Biochemist: The target is the bacterial UPF0235 protein E6J67_04260, with this sequence: MVSKSDRAIKGAHVSIYRWVGPDLEISVHAQPGARRTETHGIHAEAIRIRIAARAVDGAANDALLGFLAEALRVPRRRCVLISGARSRKKQVRIESPDPARAQRTLAQWLQTSS

The starting design is a 93-residue minibinder: NRRLEIIEQFIDDLEDAAEFIEELGEEEAREQMSDYADYIAEFLDEVKGFPPELDKRMRELTERMKKTSDPEEFLRLLREFIEALREYYERNQ

This is the structural model for those sequences.
Amino acid sequence: MVSKSDRAIKGAHVSIYRWVGPDLEISVHAQPGARRTETHGIHAEAIRIRIAARAVDGAANDALLGFLAEALRVPRRRCVLISGARSRKKQVRIESPDPARAQRTLAQWLQTSS
Amino acid sequence: NRRLEIIEQFIDDLEDAAEFIEELGEEEAREQMSDYADYIAEFLDEVKGFPPELDKRMRELTERMKKTSDPEEFLRLLREFIEALREYYERNQ
């Protein structure tokens, strides 16, 4: 039986990621200017990812997609930016990741809010 | 204009950084401040062509951002930086 707090948490997670057939789509809040690329909790119903990219070279999207490819153990070409190329709020599709690894990785990212 | 696009994106990045730092506790904010000050210094070293008085003001704000350990002071300086750069952007588009 799902409690009210469990439903609220699952509702937020549904807006943060979803499965589309074998593919995983993730909402990301991209934040450049970091020393290292890493996740940092949830912001505005997206996973906050701080990105190590230079201020002027436009490499933040590539750094983001490379990070996701490594984290989910897929080839870089299977990580596709599907919206938000010029926006902090982005949608990324990871094509056919291993579901068990994807769920463990997402669980880690979603529970690191402290 | 490519230069103006870079400036617009940087303003957006800094606004997001200000919001992020404001959400943090005092110790975590201090850990992030030097990274953002370095990010701003890098921008000023790579994007040229600002009027001399604006360039001087922005570099003075950046140096103060590097020196402070107070997140409230850092955010105030960052806002001043953002406003100065935004004013330039709006006049030049």

How does it sit on the target?

Structural biologist: Every structure and binding effect here comes from computation, not experiment. Two binder helices lie across arginine-rich strands and loops. On helix 1, I6 touches target V56, D16 engages target H29 and R88, F20 rests against target Q31, H40, R48 and R50, and E23 pairs with target R48. On helix 2, Y39 covers target P32, G33 and A55, while D35 pairs with target R35, and E42 and E46 with target R54.

Biochemist: What happens to binding if we go with I to F at position 6?

Structural biologist: It is predicted to improve, making this the current lead. On helix 1, isoleucine reaches only target V56, whereas phenylalanine lies against A55, V56 and D57. The broad ring probably covers that loop better. Nearby, binder E42 gains a contact with target A55 as binder F10 loses one, and binder D16 adds a hydrogen bond to target Q31.

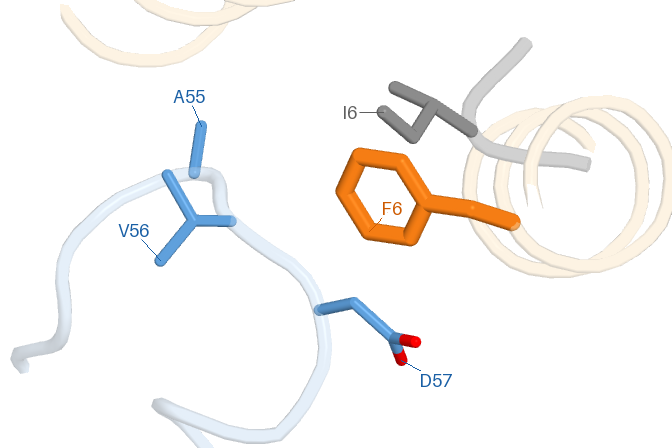
I to F at position 6, with the old side chain gray, the new one orange and target A55, V56 and D57 blue. Here and below, any dashes link polar atoms that lie close in one sampled model; a bond that most other predictions lack is treated as absent in the text.

Biochemist: What is the expected outcome of E to N at position 46, relative to the current lead?

Structural biologist: Likely improved, and the swap is kept. This helix 2 residue gives up a salt bridge to target R54 but hydrogen-bonds to the backbone of target A55, still touching V56. A short, neutral amide may suit the loop's edge better. Binder E19 also gains a salt bridge to target R88.

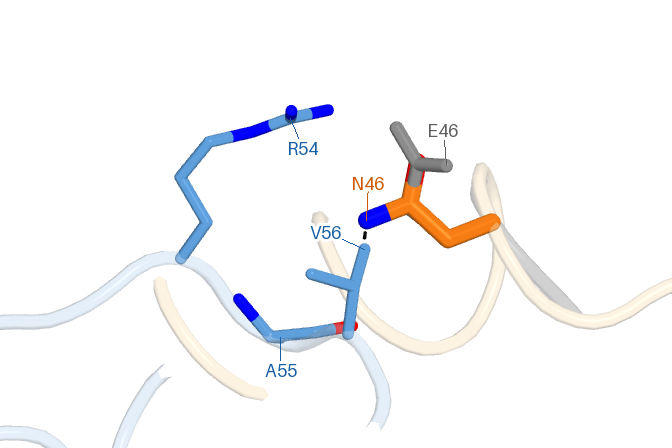
E to N at position 46, beside target R54, A55 and V56.

Biochemist: Is Q to E at position 9 worth synthesizing for tighter binding?

Structural biologist: No, it is predicted to bind far worse. On helix 1, a hydrogen bond to target R86 becomes a salt bridge, which sounds favorable. Binder E19 loses its bridge to target R88, but the contacts don't explain so large a drop.

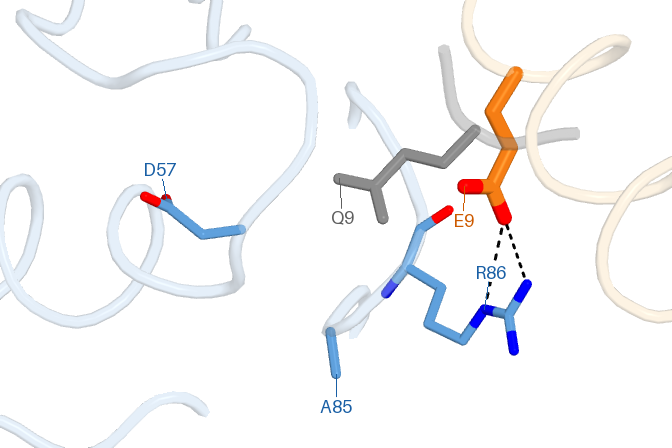
Q to E at position 9, near target D57, A85 and R86.

Biochemist: What happens if we go back from F to I at position 6?

Structural biologist: Predicted binding gets much weaker, so F6 stays. Isoleucine keeps target V56 but misses A55 and D57. Binder E5 and Q9 also let go of target R86, although binder E8 picks it up. This reinforces the case for an aromatic ring here.

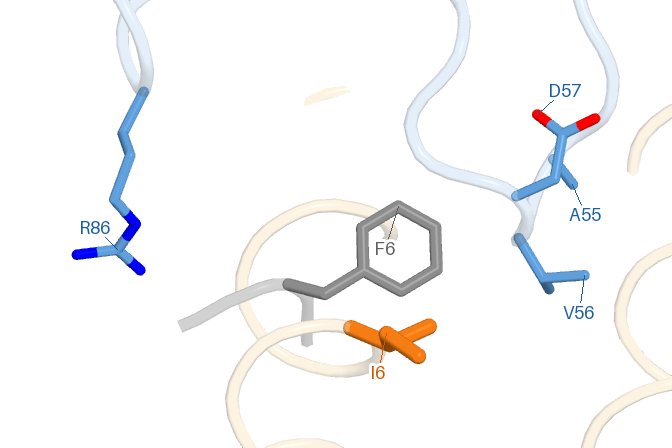
F to I at position 6, with target A55, V56, D57 and R86.

Biochemist: How should E to Y at position 19 compare with the current lead?

Structural biologist: Binding is expected to be impaired. The helix 1 glutamate pairs with target R88, while tyrosine finds no lasting partner, and binder D16 loses its hydrogen bond to target Q31. Removing a negative charge near that arginine is a plausible cause.

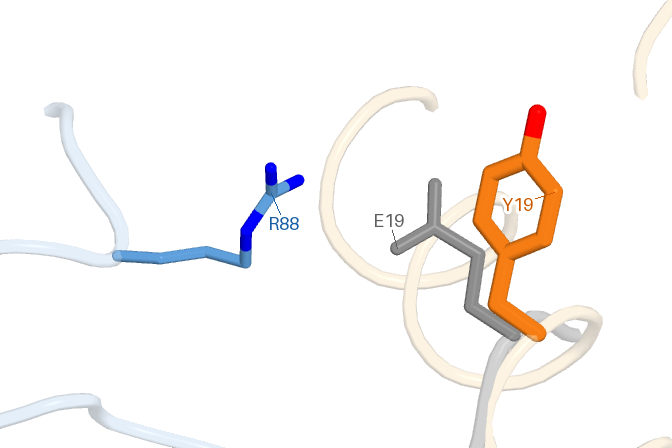
E to Y at position 19, with target R88.

Biochemist: Is it worth making a variant with Y to F at position 36, F to L at 43 and N to K at 46?

Structural biologist: No, modelled binding is far worse. All three sit on helix 2. Residue 36 shifts from target G33 to Q31 and R50, and residue 43 loses a glancing touch on target A55. K46 gives up asparagine's backbone hydrogen bond and puts a positive charge near target R54. Binder F6 also loses part of its hold. Repulsion may contribute, but this round can't separate the swaps.

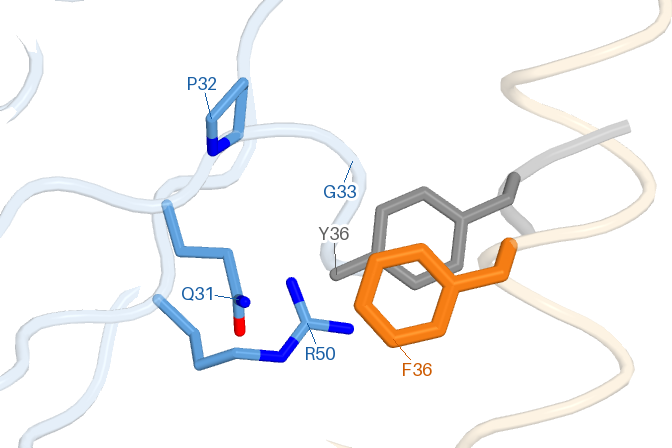
Y to F at position 36, among target Q31, P32, G33 and R50.

Biochemist: What happens with E to D at position 5, D to N at 13 and Y to F at 36?

Structural biologist: Binding gets weaker in the prediction. D5 still pairs with target R86, N13 still meets target P32, and F36 touches target Q31 as well as G33. The visible losses lie elsewhere: binder Q9's hydrogen bond to target R86 and binder E19's bridge to target R88. No single swap can be blamed.

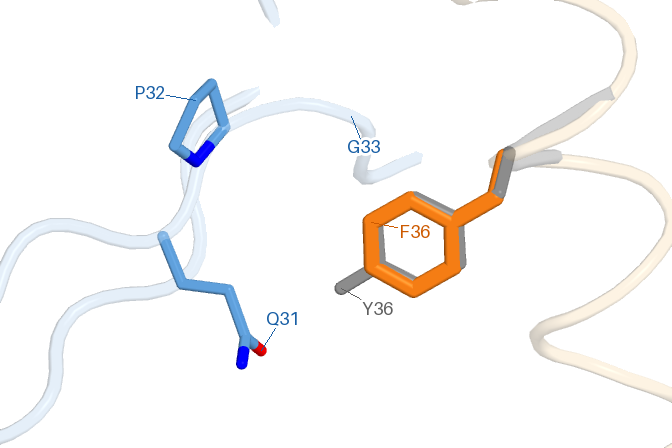
Y to F at position 36, beside target Q31, P32 and G33.

Biochemist: Give me the expected outcome of D to M at position 13.

Structural biologist: Likely worse than the current lead. Methionine touches target P32 just as aspartate does, but its helix 1 neighbors suffer: Q9 loses its hydrogen bond to target R86, D12 its bridge to target R88, and D16 its packing against target H29. The longer side chain may unsettle that polar network.

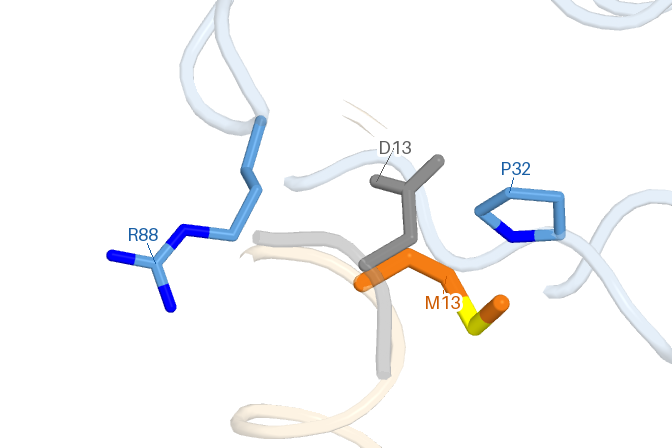
D to M at position 13, with target P32 and R88.

Biochemist: Would Y to K at position 36 be worth synthesizing?

Structural biologist: No, it is expected to bind worse. Tyrosine lies against target G33, and lysine trades that for a hydrogen bond to the backbone of target P32. Glycine leaves its backbone exposed, and a flat ring probably covers it better than a flexible, charged chain.

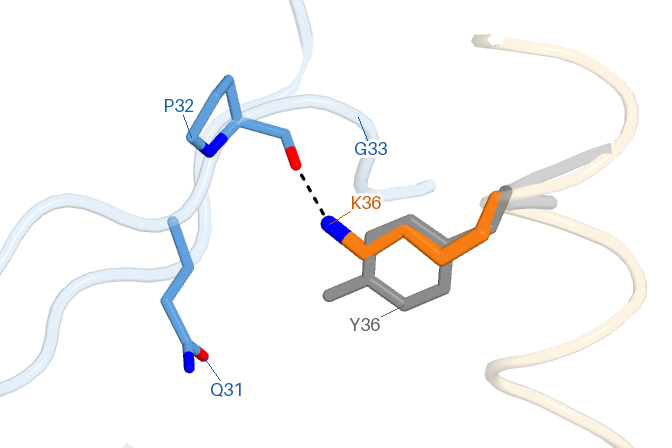
Y to K at position 36, near target Q31, P32 and G33.

Biochemist: What does D to Y at position 35 do to binding?

Structural biologist: It is predicted to get much weaker. The helix 2 aspartate sits against target R35, a natural partner for a small acid. The variant can't be placed reliably on the target, so lost charge or excess bulk is only a guess.

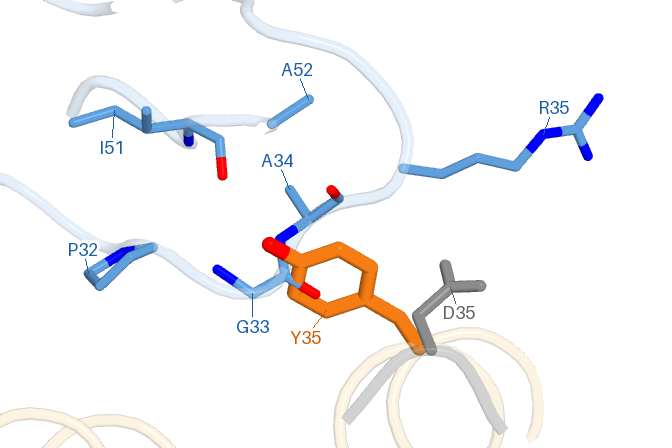
D to Y at position 35, laid onto the earlier design's pose, near target P32, G33, A34 and R35.

Biochemist: What should I expect from Q to E at position 9, D to N at 13 and Q to A at 32?

Structural biologist: Predicted binding improves, and all three enter the current lead. E9 forms a salt bridge with target R86, though it sits near the like charge of target D57. N13 keeps touching target P32. On helix 2, A32 drops glutamine's hydrogen bond to target R50, while binder E19 loses its bridge to target R88. These contacts don't explain the gain. E9 alone fares far worse, so context seems to matter, but nothing isolates A32 or N13 as the cause.

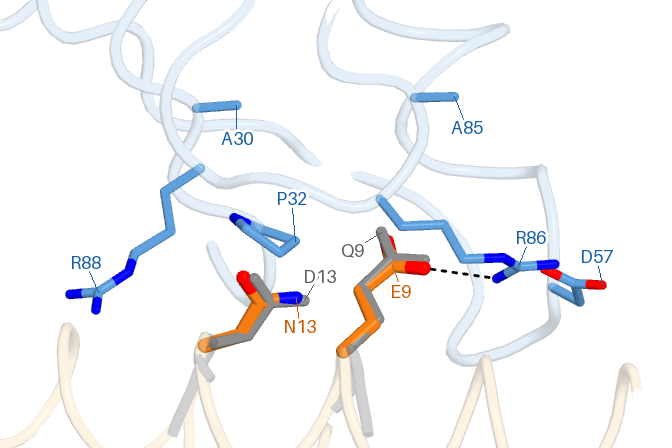
Q to E at position 9 and D to N at 13, with target P32, D57, R86 and R88.

Biochemist: For tighter binding, should I make N to M at position 13, D to I at 16 and N to F at 46?

Structural biologist: No, the prediction is far worse, with no trustworthy placement to give new contacts. In the current lead, N13 touches target P32, D16 bonds to target H29, Q31 and R88, and N46 to the backbone of target A55. Hydrophobic side chains can't supply those polar bonds, though each swap's share is unknown.

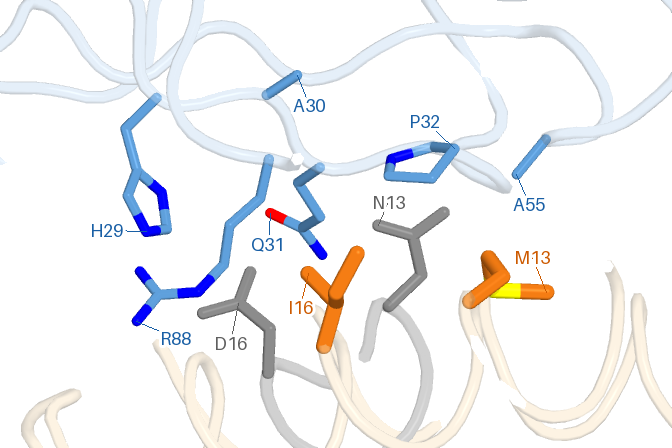
D to I at position 16 and N to M at 13, with target H29, Q31, P32 and R88.

Biochemist: What happens if we go with E to W at position 9?

Structural biologist: Computed binding gets weaker. Tryptophan touches target P32, A60 and R86, and binder Y36 gains a hydrogen bond to the target backbone, but the salt bridge to R86 is gone. Wider contact apparently doesn't make up for a polar partner to that arginine.

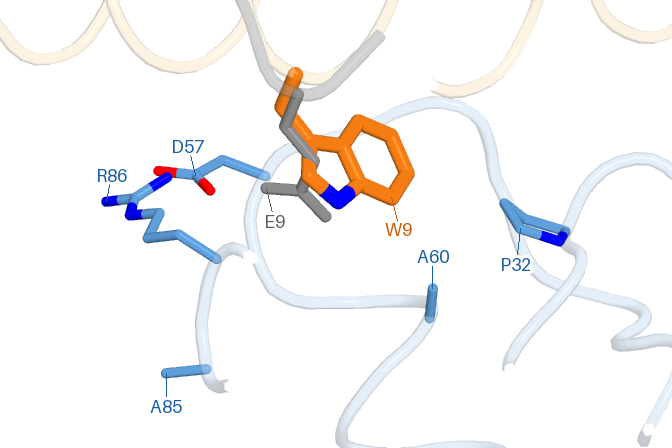
E to W at position 9, among target P32, D57, A60 and R86.

Biochemist: How is E to D at position 19 expected to compare?

Structural biologist: Likely comparable, so the current lead keeps E19. By now the glutamate only grazes target R88, and the shorter aspartate makes no stable contact. There is probably little to lose, and the charge is preserved.

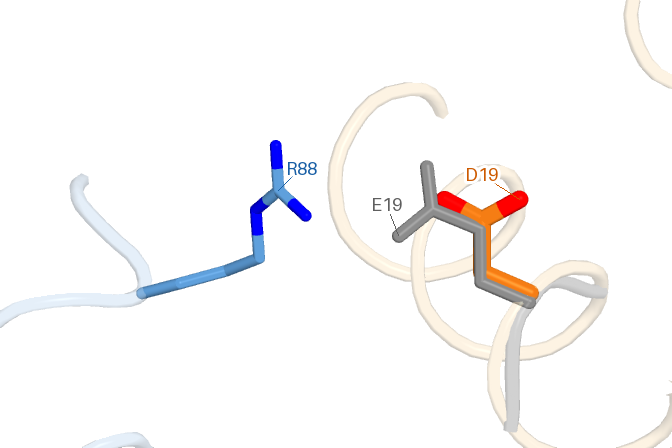
E to D at position 19, with target R88.

Biochemist: Is E to M at position 9, with E to A at 28 and F to R at 43, worth synthesizing?

Structural biologist: No, it is predicted to bind far worse, and its position on the target is uncertain. Beforehand, E9 pairs with target R86, E28 on helix 2 has no regular partner, and F43 brushes target A55. Removing two acids and adding an arginine may be unwelcome near this positive surface, but the swaps can't be judged separately.

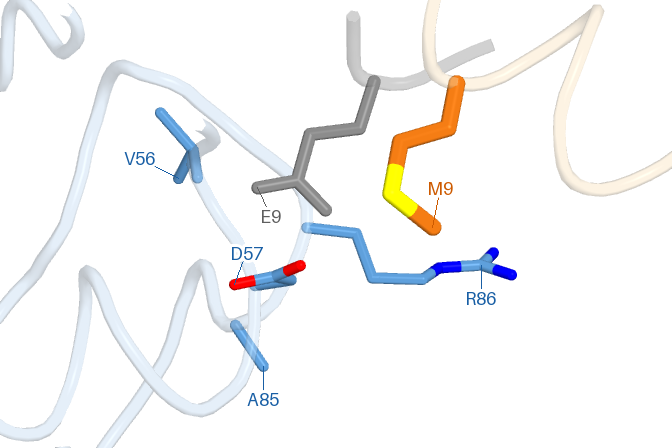
E to M at position 9, near target V56, D57, A85 and R86.

Biochemist: What happens to binding with F to Y at position 6?

Structural biologist: Nothing really; the prediction is roughly unchanged, and F6 stays. Tyrosine covers the same target A55, V56 and D57 and adds hydrogen bonds to the backbone of the first two. Those may only repay the cost of taking its hydroxyl out of water.

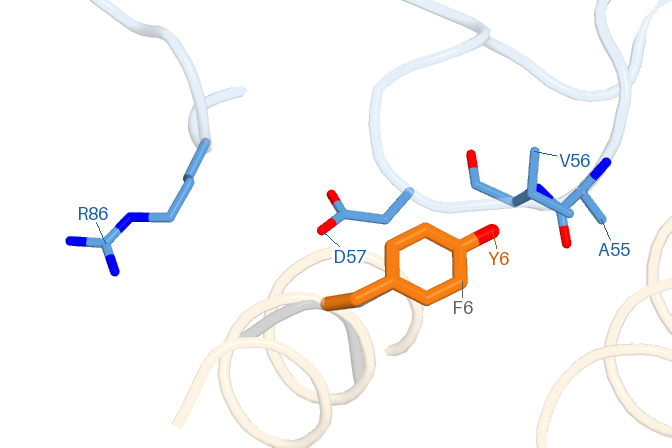
F to Y at position 6, beside target A55, V56, D57 and R86.

Biochemist: What is the expected outcome of E to L at position 42?

Structural biologist: Likely impaired relative to the current lead. On helix 2, leucine still rests against target R54 and A55 but can't form glutamate's salt bridge to R54. That suggests the charge matters beyond simply filling the space.

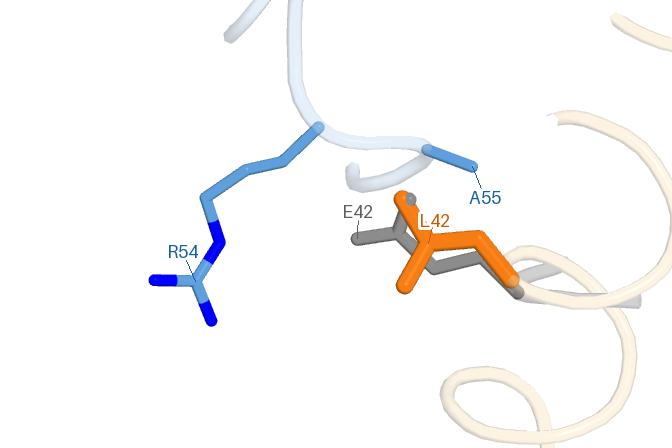
E to L at position 42, with target R54 and A55.

Biochemist: Which design comes out best overall?

Structural biologist: The one carrying F6, E9, N13, A32 and N46. It is predicted to bind far better than the start, with a confidently modelled interface. Its sequence is: NRRLEFIEEFIDNLEDAAEFIEELGEEEAREAMSDYADYIAEFLDNVKGFPPELDKRMRELTERMKKTSDPEEFLRLLREFIEALREYYERNQ

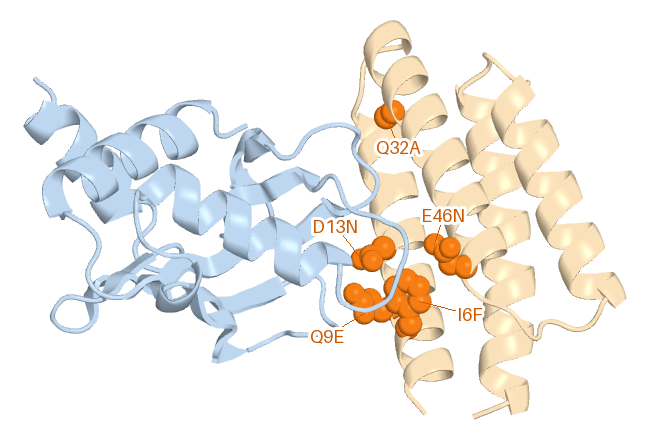
The whole final complex, with the target pale blue, the binder pale orange and side chains that differ from the start as orange spheres.

Biochemist: So what does this target want from a binder?

Structural biologist: The predictions favor an aromatic ring at binder position 6 over the target's A55 to D57 loop, with asparagine at 46 bonding to its backbone. They favor acids facing the arginines: E42 for target R54, D35 for target R35, D16 for target R88, E5 for target R86 and E23 for target R48. Of those, only 42 and 35 are probed by single swaps. Binder F20, Y36 and Y39 cover the surface around target Q31 to G33, though 20 and 39 are never varied.

Position 13 seems to prefer a small polar residue, and 19 an acid. Position 9 suits a polar partner for target R86, with glutamate favored only alongside N13 and A32. The predictions argue against lysine at 36, probably against extra positive charge near the arginines, and against replacing polar contacts with large hydrophobic side chains. An added hydrogen bond or salt bridge alone doesn't guarantee better predicted binding.